# Substitutions in a minibinder against Ajellomycetaceae cofilin

The target was cofilin from Ajellomycetaceae.

Target sequence: MNATNDLRFKDLKYIIFKISDDKTQIVVEDSSKDTDYEAFRTKLVEAKDSKGKPAPRYALYDGEFDLGSEGIRKKIIFISWVPSDTPTFSSMIYATTRETLKNALNPHVSIHADDKDELEWKTLKEASVKK

Starting binder sequence: SNFELLLMEEIVFIVVEIHREGREDELDEFLEEFSPEVLERIYQVFVRRGADPKIIEKVKEIKERVERKRANQ

This is the structural model for those sequences.
């Protein structure tokens, strides 16, 4: 399982994962080299299930943070997006799977969010770098 | 990239936990979300592992229930 290596070596900025429609697998839904964080955040928080309702996703994001005189800090960030109105079945599977996927991907930083405000860039920066 | 992570262990864990807690209505609802083909795979995993017979019987019962619902559509 080498999605994190794809991020590093294929110049991907992010990868978005979902649970398959038959609910038996995690699969890649989208990947991109696009460095526009707000475009990524919009894709993530606007994710829908097959019935058009808000739905959970996981993602890896290649975070790059300019700390001025301290230099550039690069962190691979795992994001678990589980909107607060997610149906119980979906919430249960995503919650149970989160640690398994996180361990398989071995990110530097993990963020769990149920509200889009928790995915603002400043939140990722605060989680990724110490003051 | 062509990434896949199979969730059978997570499904098995959830089934065992709901059953252990005695939440049988929730167990029915959880299992009914799967197709009969997936329920057959879940069933075979539990049989192969020598799971609690009550769990094995529950999965078989729900598979048959879902099959009946499909036949009535």
């Amino acid at each position: 399982m080498n999605a994190t290596n794809d991020l590093r070596f294929k110049d991907l900025k992010y990868i978005i994962f979902k649970i398959s429609d038959d609910k038996t697998q995690i699969v890649v839904e989208d990947s991109s080299k696009d460095t526009d964080y707000e475009a990524f955040r919009t894709k993530l928080v606007e994710a829908k299930d097959s019935k058009g309702k808000p739905a959970p996703r996981y993602a890896l994001y290649d975070g790059e943070f300019d700390l001025g005189s301290e230099g550039i800090r690069k962190k691979i960030i795992f994001i678990s997006w589980v909107p607060s109105d997610t149906p119980t079945f979906s919430s249960m599977i995503y919650a149970t799977t989160r640690e398994t996927l996180k361990n398989a991907l071995n990110p530097h930083v993990s963020i769990h969010a149920d509200d889009k405000d928790e995915l603002e860039w400043k939140t990722l920066k605060e989680a990724s770098v110490k003051k | 990239s062509n990434f896949e992570l199979l969730l059978m262990e997570e499904i098995v864990f959830i089934v065992v936990e709901i059953h252990r807690e005695g939440r049988e209505d929730e167990l029915d609802e959880f299992l009914e979300e799967f197709s009969p083909e997936v329920l057959e795979r879940i069933y075979q995993v539990f049989v192969r592992r020598g799971a609690d017979p009550k769990i094995i019987e529950k999965v078989k019962e729900i598979k048959e229930r879902v099959e009946r619902k499909r036949a009535n559509q």

Nothing was measured experimentally; all structures and effects on binding are a model's predictions.

## I to L at position 14

Predicted binding was impaired by I to L at position 14. In the binder's first helix, isoleucine lay against the target's helical residues M92, I93 and T96. Leucine lost T96, suggesting that side-chain shape mattered here as well as hydrophobicity. The starting design remained the current lead.

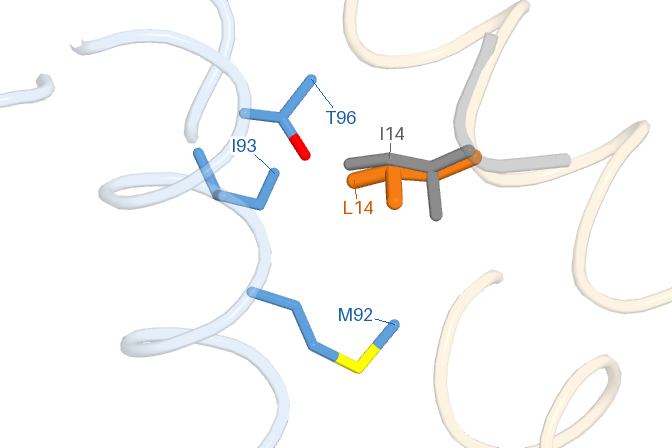
I (gray) to L (orange) at position 14, with target M92, I93 and T96 in blue. Here and below, any dashes link polar atoms that lie close in one sampled model; the discussion ignores those that don't recur across predictions.

## F to M at position 3

Within the binder's N-terminal loop, F to M at position 3 decreased predicted affinity. Phenylalanine contacted target M1, F17, I26, V28 and L101, whereas methionine reached only M1, A3 and F17. Binder L5, L6 and L7 also lost contacts, so the cost may have come from a loosening of the wider loop.

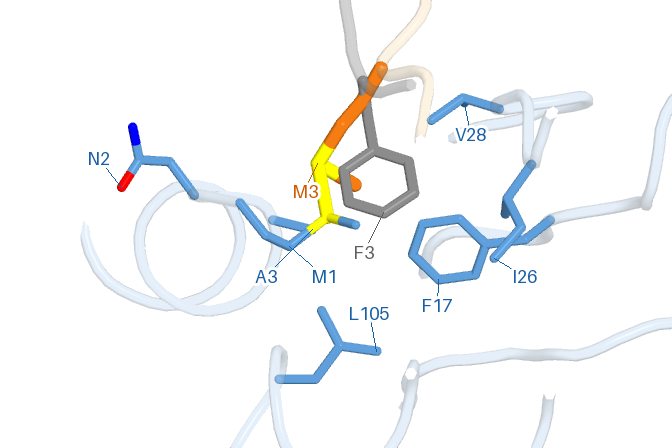
F to M at position 3, with target residues including F17, I26 and V28.

## L to T at position 7

If tested, L to T at position 7 would be expected to fall far behind the current lead. This loop leucine sat among target I19, T24, Q25, I26 and T97, with a backbone hydrogen bond to T24. The mutant could not be placed reliably on the target. Threonine was probably too small and polar for this partly hydrophobic site.

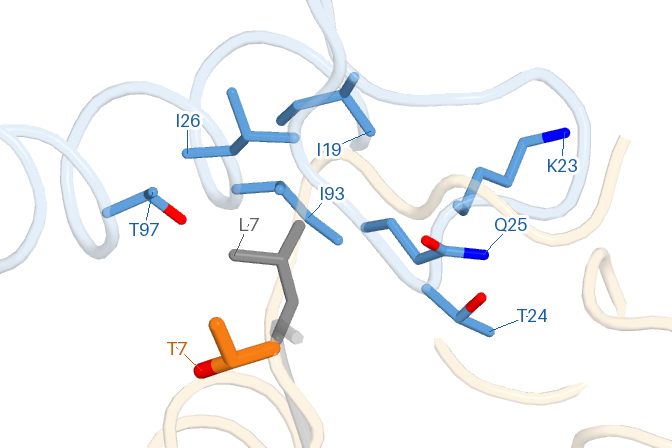
L to T at position 7, overlaid on the earlier pose, with target I19, T24, I26 and T97.

## E to M at position 4

The predicted effect of E to M at position 4 on affinity was detrimental. The loop glutamate only grazed the target. Methionine settled against target Q25, but binder F3, L5 and L6 lost target V28, L101 and Q25, respectively, which may have outweighed the gain.

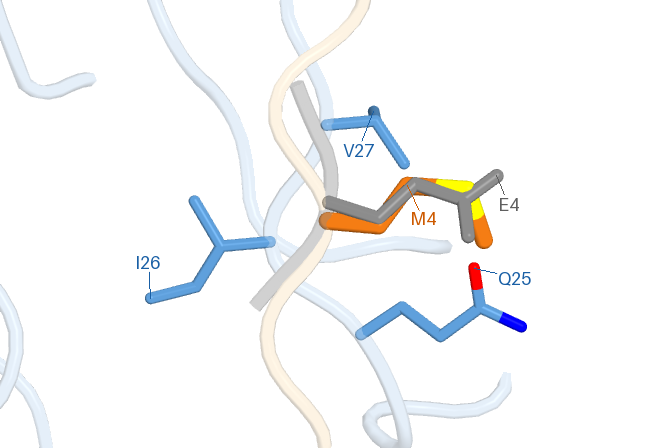
E to M at position 4, with target Q25, I26 and V27.

## I to L at position 11

The mutant with I to L at position 11 was predicted to be a better binder. Isoleucine, in the first helix, only brushed target K23, while leucine rested against target I93. Moving the branch farther from the backbone plausibly let the side chain reach this hydrophobic surface. The mutant became the current lead.

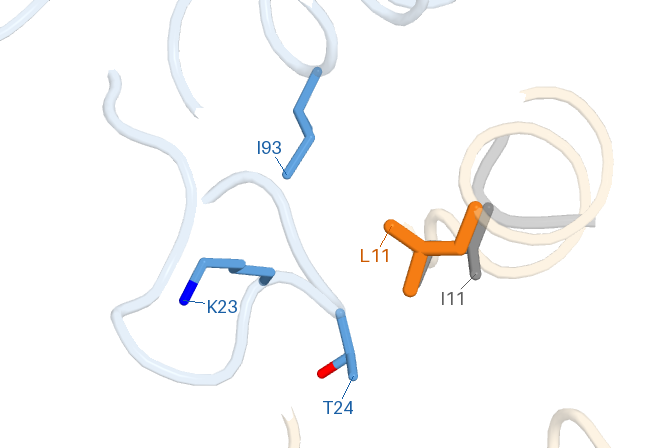
I to L at position 11, with target K23, T24 and I93.

## F to E at position 30

Modelled binding was impaired by F to E at position 30, in the second helix. Phenylalanine contacted target F89 and I93, but glutamate kept only F89. The binder shifted, and its E10 lost a hydrogen bond to target T100. A carboxylate was probably a poor replacement for the ring on this nonpolar patch.

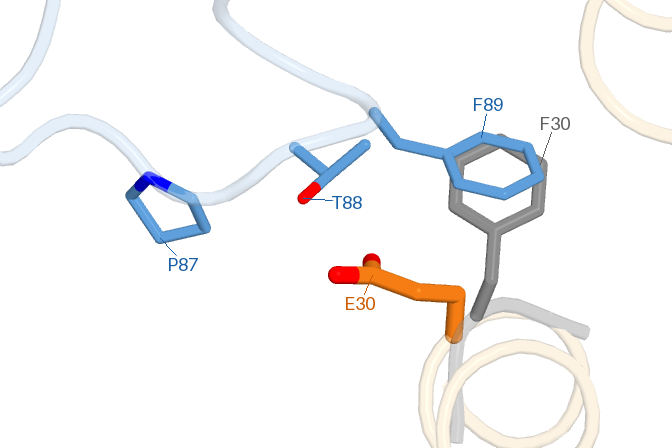
F to E at position 30, with the earlier binder overlaid on the new pose beside target P87, T88 and F89.

## E to D at position 4

Changing E to D at position 4 decreased the binder's computed affinity. Glutamate skimmed target Q25 and I26, and the shorter aspartate, with the same charge, skimmed T24 and Q25. These marginal contacts did not explain the decline.

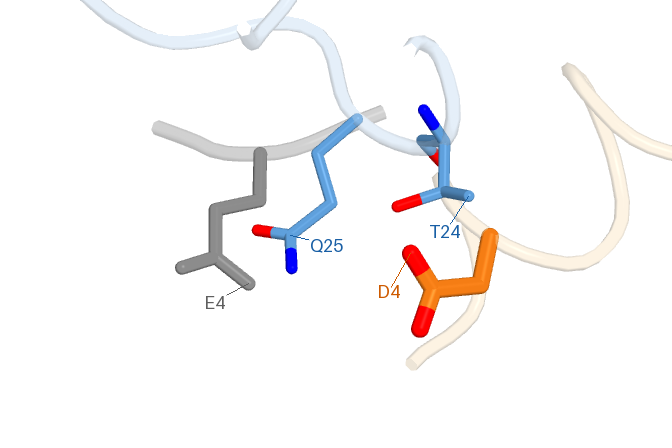
E to D at position 4, with the earlier binder overlaid on the new pose beside target T24 and Q25.

## F to I at position 30

In a test, F to I at position 30 would be expected to trail the current lead by a wide margin. Phenylalanine had spanned target F89 and I93, and no dependable bound arrangement emerged with isoleucine. Hydrophobicity alone appeared insufficient without the reach and flat face of the ring.

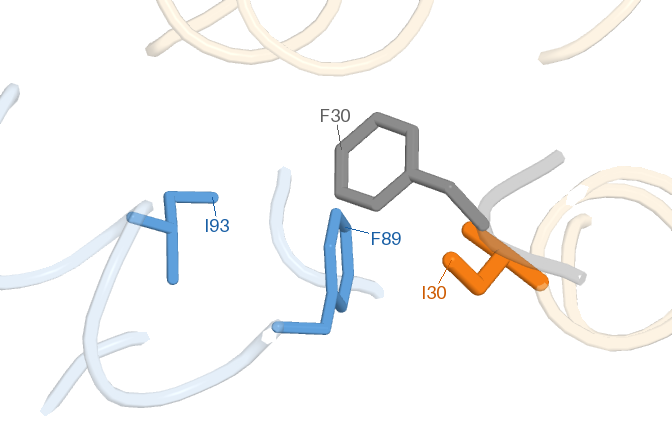
F to I at position 30, with target F89 and I93.

## L to S at position 6

The computed effect of L to S at position 6 on affinity was beneficial. The loop leucine had leaned on target Q25, whereas serine only lightly met T24 and Q25. Binder F34 also replaced binder E29 against target F89. A small polar residue may have suited this loop position, although the contacts offered no clear explanation. The substitution joined L11 in the current lead.

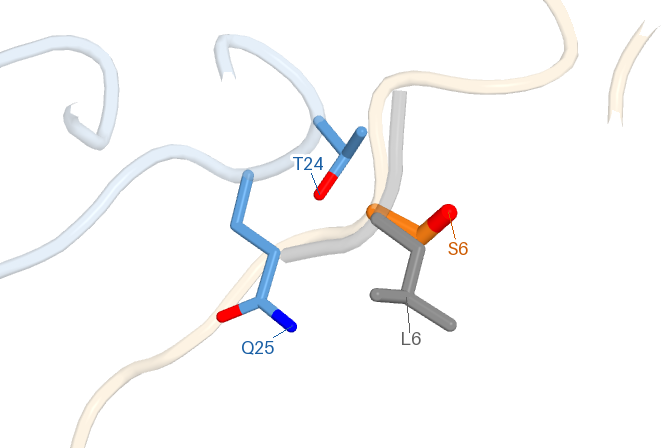
L to S at position 6, with target T24 and Q25.

## E to L at position 33

The substitution of E to L at position 33 was predicted to be roughly neutral. Leucine, in the second helix, kept glutamate's contact with target F89 and added target K23. Binder E26 and E29 gained contact with F89 as binder F34 lost it, so the changes may have offset each other. The substitution was not retained.

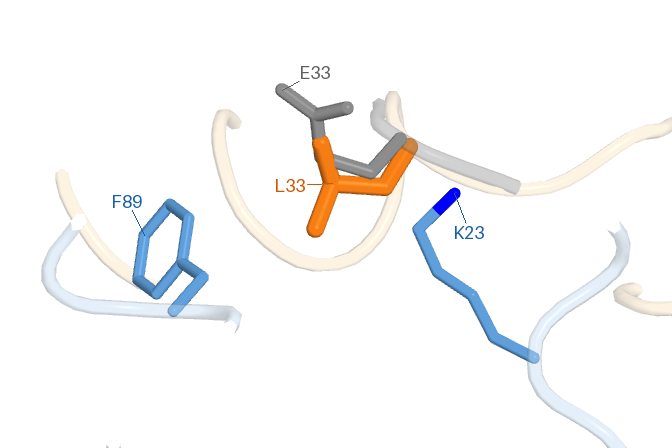
E to L at position 33, with target K23 and F89.

## F to N at position 30

Predicted binding was severely impaired by F to N at position 30. In the current lead, the ring covered target F89, M92 and I93, while asparagine reached only F89. Like glutamate and isoleucine, the small amide apparently could not supply the broad nonpolar surface this patch favored.

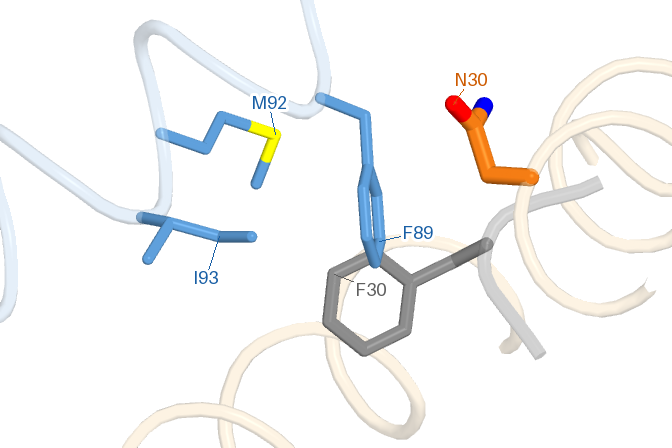
F to N at position 30, with target F89, M92 and I93.

## F to K at position 3

Changing F to K at position 3 left the binder's predicted affinity about the same. Phenylalanine contacted target A3, F17, I26, V28, L101 and L105, whereas lysine merely brushed I26, V27 and V28. New contacts from binder E10 to target T97, and from binder E26 and E29 to target F89, may have compensated. The ring thus seemed replaceable, though why lysine was tolerated and methionine was not remained unclear. The current lead kept F3.

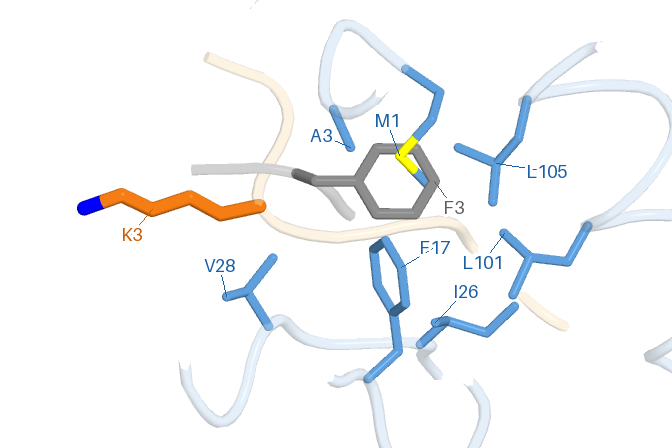
F to K at position 3, with target residues including F17, I26, V28 and L101.

## F to W at position 34

If assayed, F to W at position 34 would be expected to finish far behind the current lead. Phenylalanine, in the loop after the second helix, contacted target K23 and F89. Tryptophan kept K23 but exchanged F89 for target I93, suggesting that the larger ring could not sit in the same way.

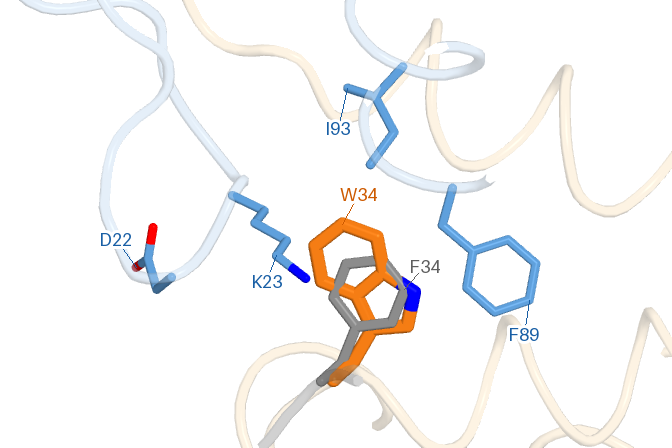
F to W at position 34, with target D22, K23, F89 and I93.

## I to S at position 14

The expected effect of I to S at position 14 on affinity was unfavorable. Serine gave up target M92 and I93 and scarcely reached T96, while binder F13 and F30 lost target T96 and I93, respectively. Together with the leucine mutant, this suggested that isoleucine's bulk and shape both suited the target helix.

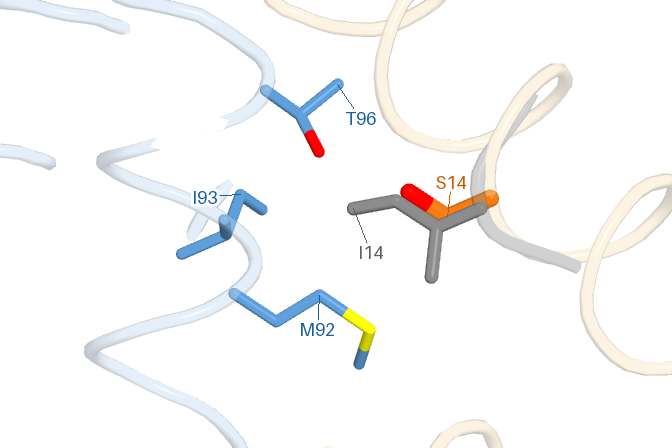
I to S at position 14, with target M92, I93 and T96.

## F to L at position 34

The mutant with F to L at position 34 was predicted to be a worse binder. Leucine stayed against target K23 but did not reach target F89. Although hydrophobic, it probably filled the space less well than the phenyl ring.

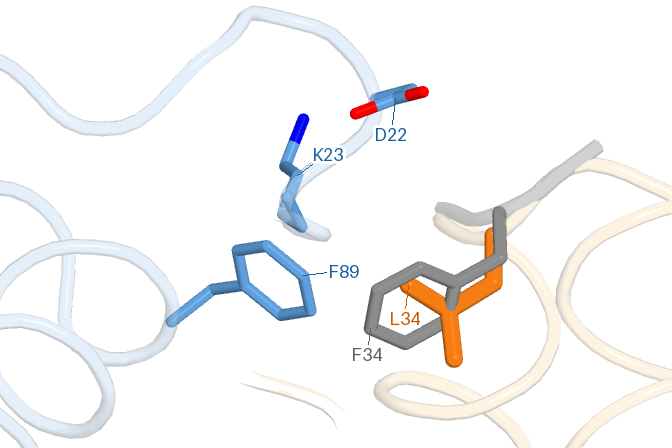
F to L at position 34, with target D22, K23 and F89.

## V to Q at position 38

Computed binding was greatly impaired by V to Q at position 38, in the third helix. Glutamine kept valine's contact with target T24 and added a hydrogen bond to the backbone of target D22. The contacts did not account for the loss, though stripping water from the longer, polar side chain may have cost more than the bond returned.

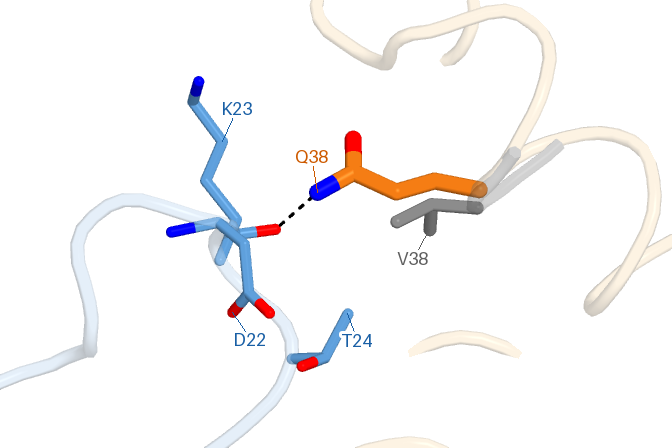
V to Q at position 38, with target D22, K23 and T24.

## E to D at position 4 and L to I at position 7

Together, E to D at position 4 and L to I at position 7 increased the binder's predicted affinity. Aspartate stayed peripheral, like glutamate. Isoleucine preserved leucine's contacts, including the backbone hydrogen bond to target T24, and added target K23. Binder M8 and E10 also gained target T24 and T97, respectively.

Aspartate alone had been unfavorable in an earlier lead, which hinted at a benefit from isoleucine, but no mutant isolated that substitution. Both were carried into the current lead.

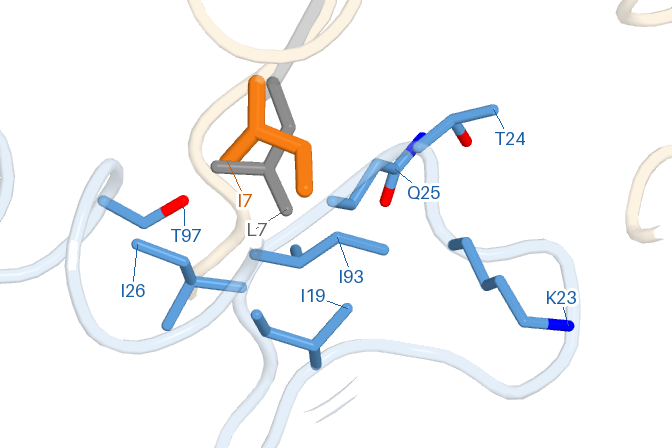
L to I at position 7, with target residues including I19, K23, T24, I26 and T97.

## F to V at position 34

If tested, F to V at position 34 would be expected to rank far below the current lead. Phenylalanine rested against target K23, whereas valine made no lasting contact, and binder M8 lost target T24. Valine was probably too short, consistent with a narrow preference for size and shape here.

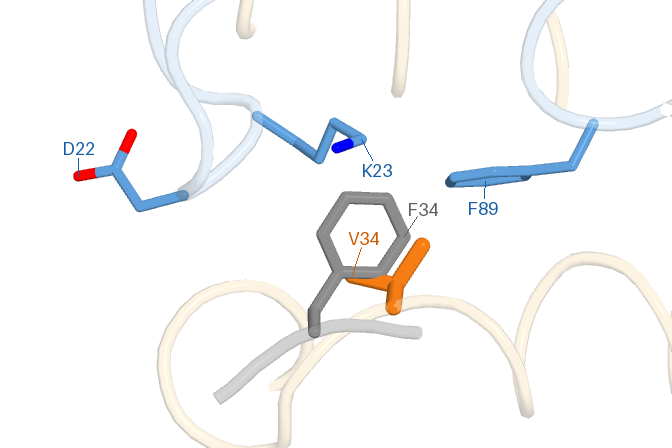
F to V at position 34, with target D22, K23 and F89.

## The final design

The best design combined E to D at position 4, L to S at position 6, L to I at position 7 and I to L at position 11. It was predicted to bind far better than the starting design, and its interface was modelled with confidence.

Final binder sequence: SNFDLSIMEELVFIVVEIHREGREDELDEFLEEFSPEVLERIYQVFVRRGADPKIIEKVKEIKERVERKRANQ

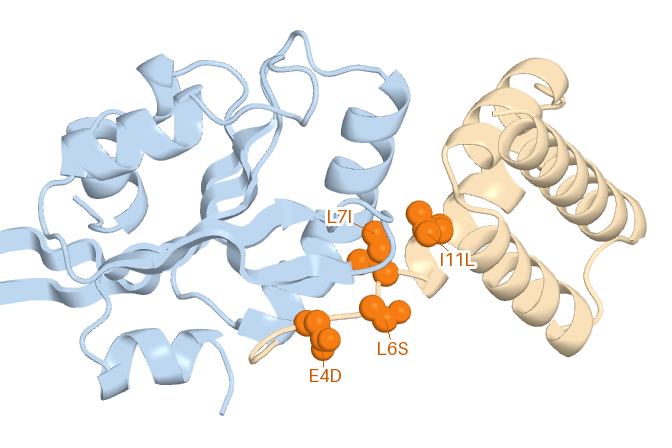
The final complex, with the target pale blue, the binder pale orange and the substituted side chains as orange spheres.

## What the predictions favored

The predictions favored a binder loop running along the target's strand edge, with backbone hydrogen bonds from binder L5 and I7 to target I26 and T24, respectively. Position 7 called for a branched hydrophobic residue, while serine was preferred to leucine at position 6. Binder F3 covered a hydrophobic patch, although lysine was tolerated there.

Against the target's helical surface around F89, M92, I93 and T96, the favored binder residues were leucine at position 11, isoleucine at 14 and phenylalanine at 30. Binder E10 supplied a hydrogen bond to target T100 but was never varied. Beside target K23 and T24, the preference was for phenylalanine at binder position 34 and a compact valine at 38.

The changes to avoid, on these predictions, were polar residues at binder positions 7, 14, 30 and 38, aliphatic replacements for the rings at 30 and 34, a larger ring at 34, and methionine at 3 or 4.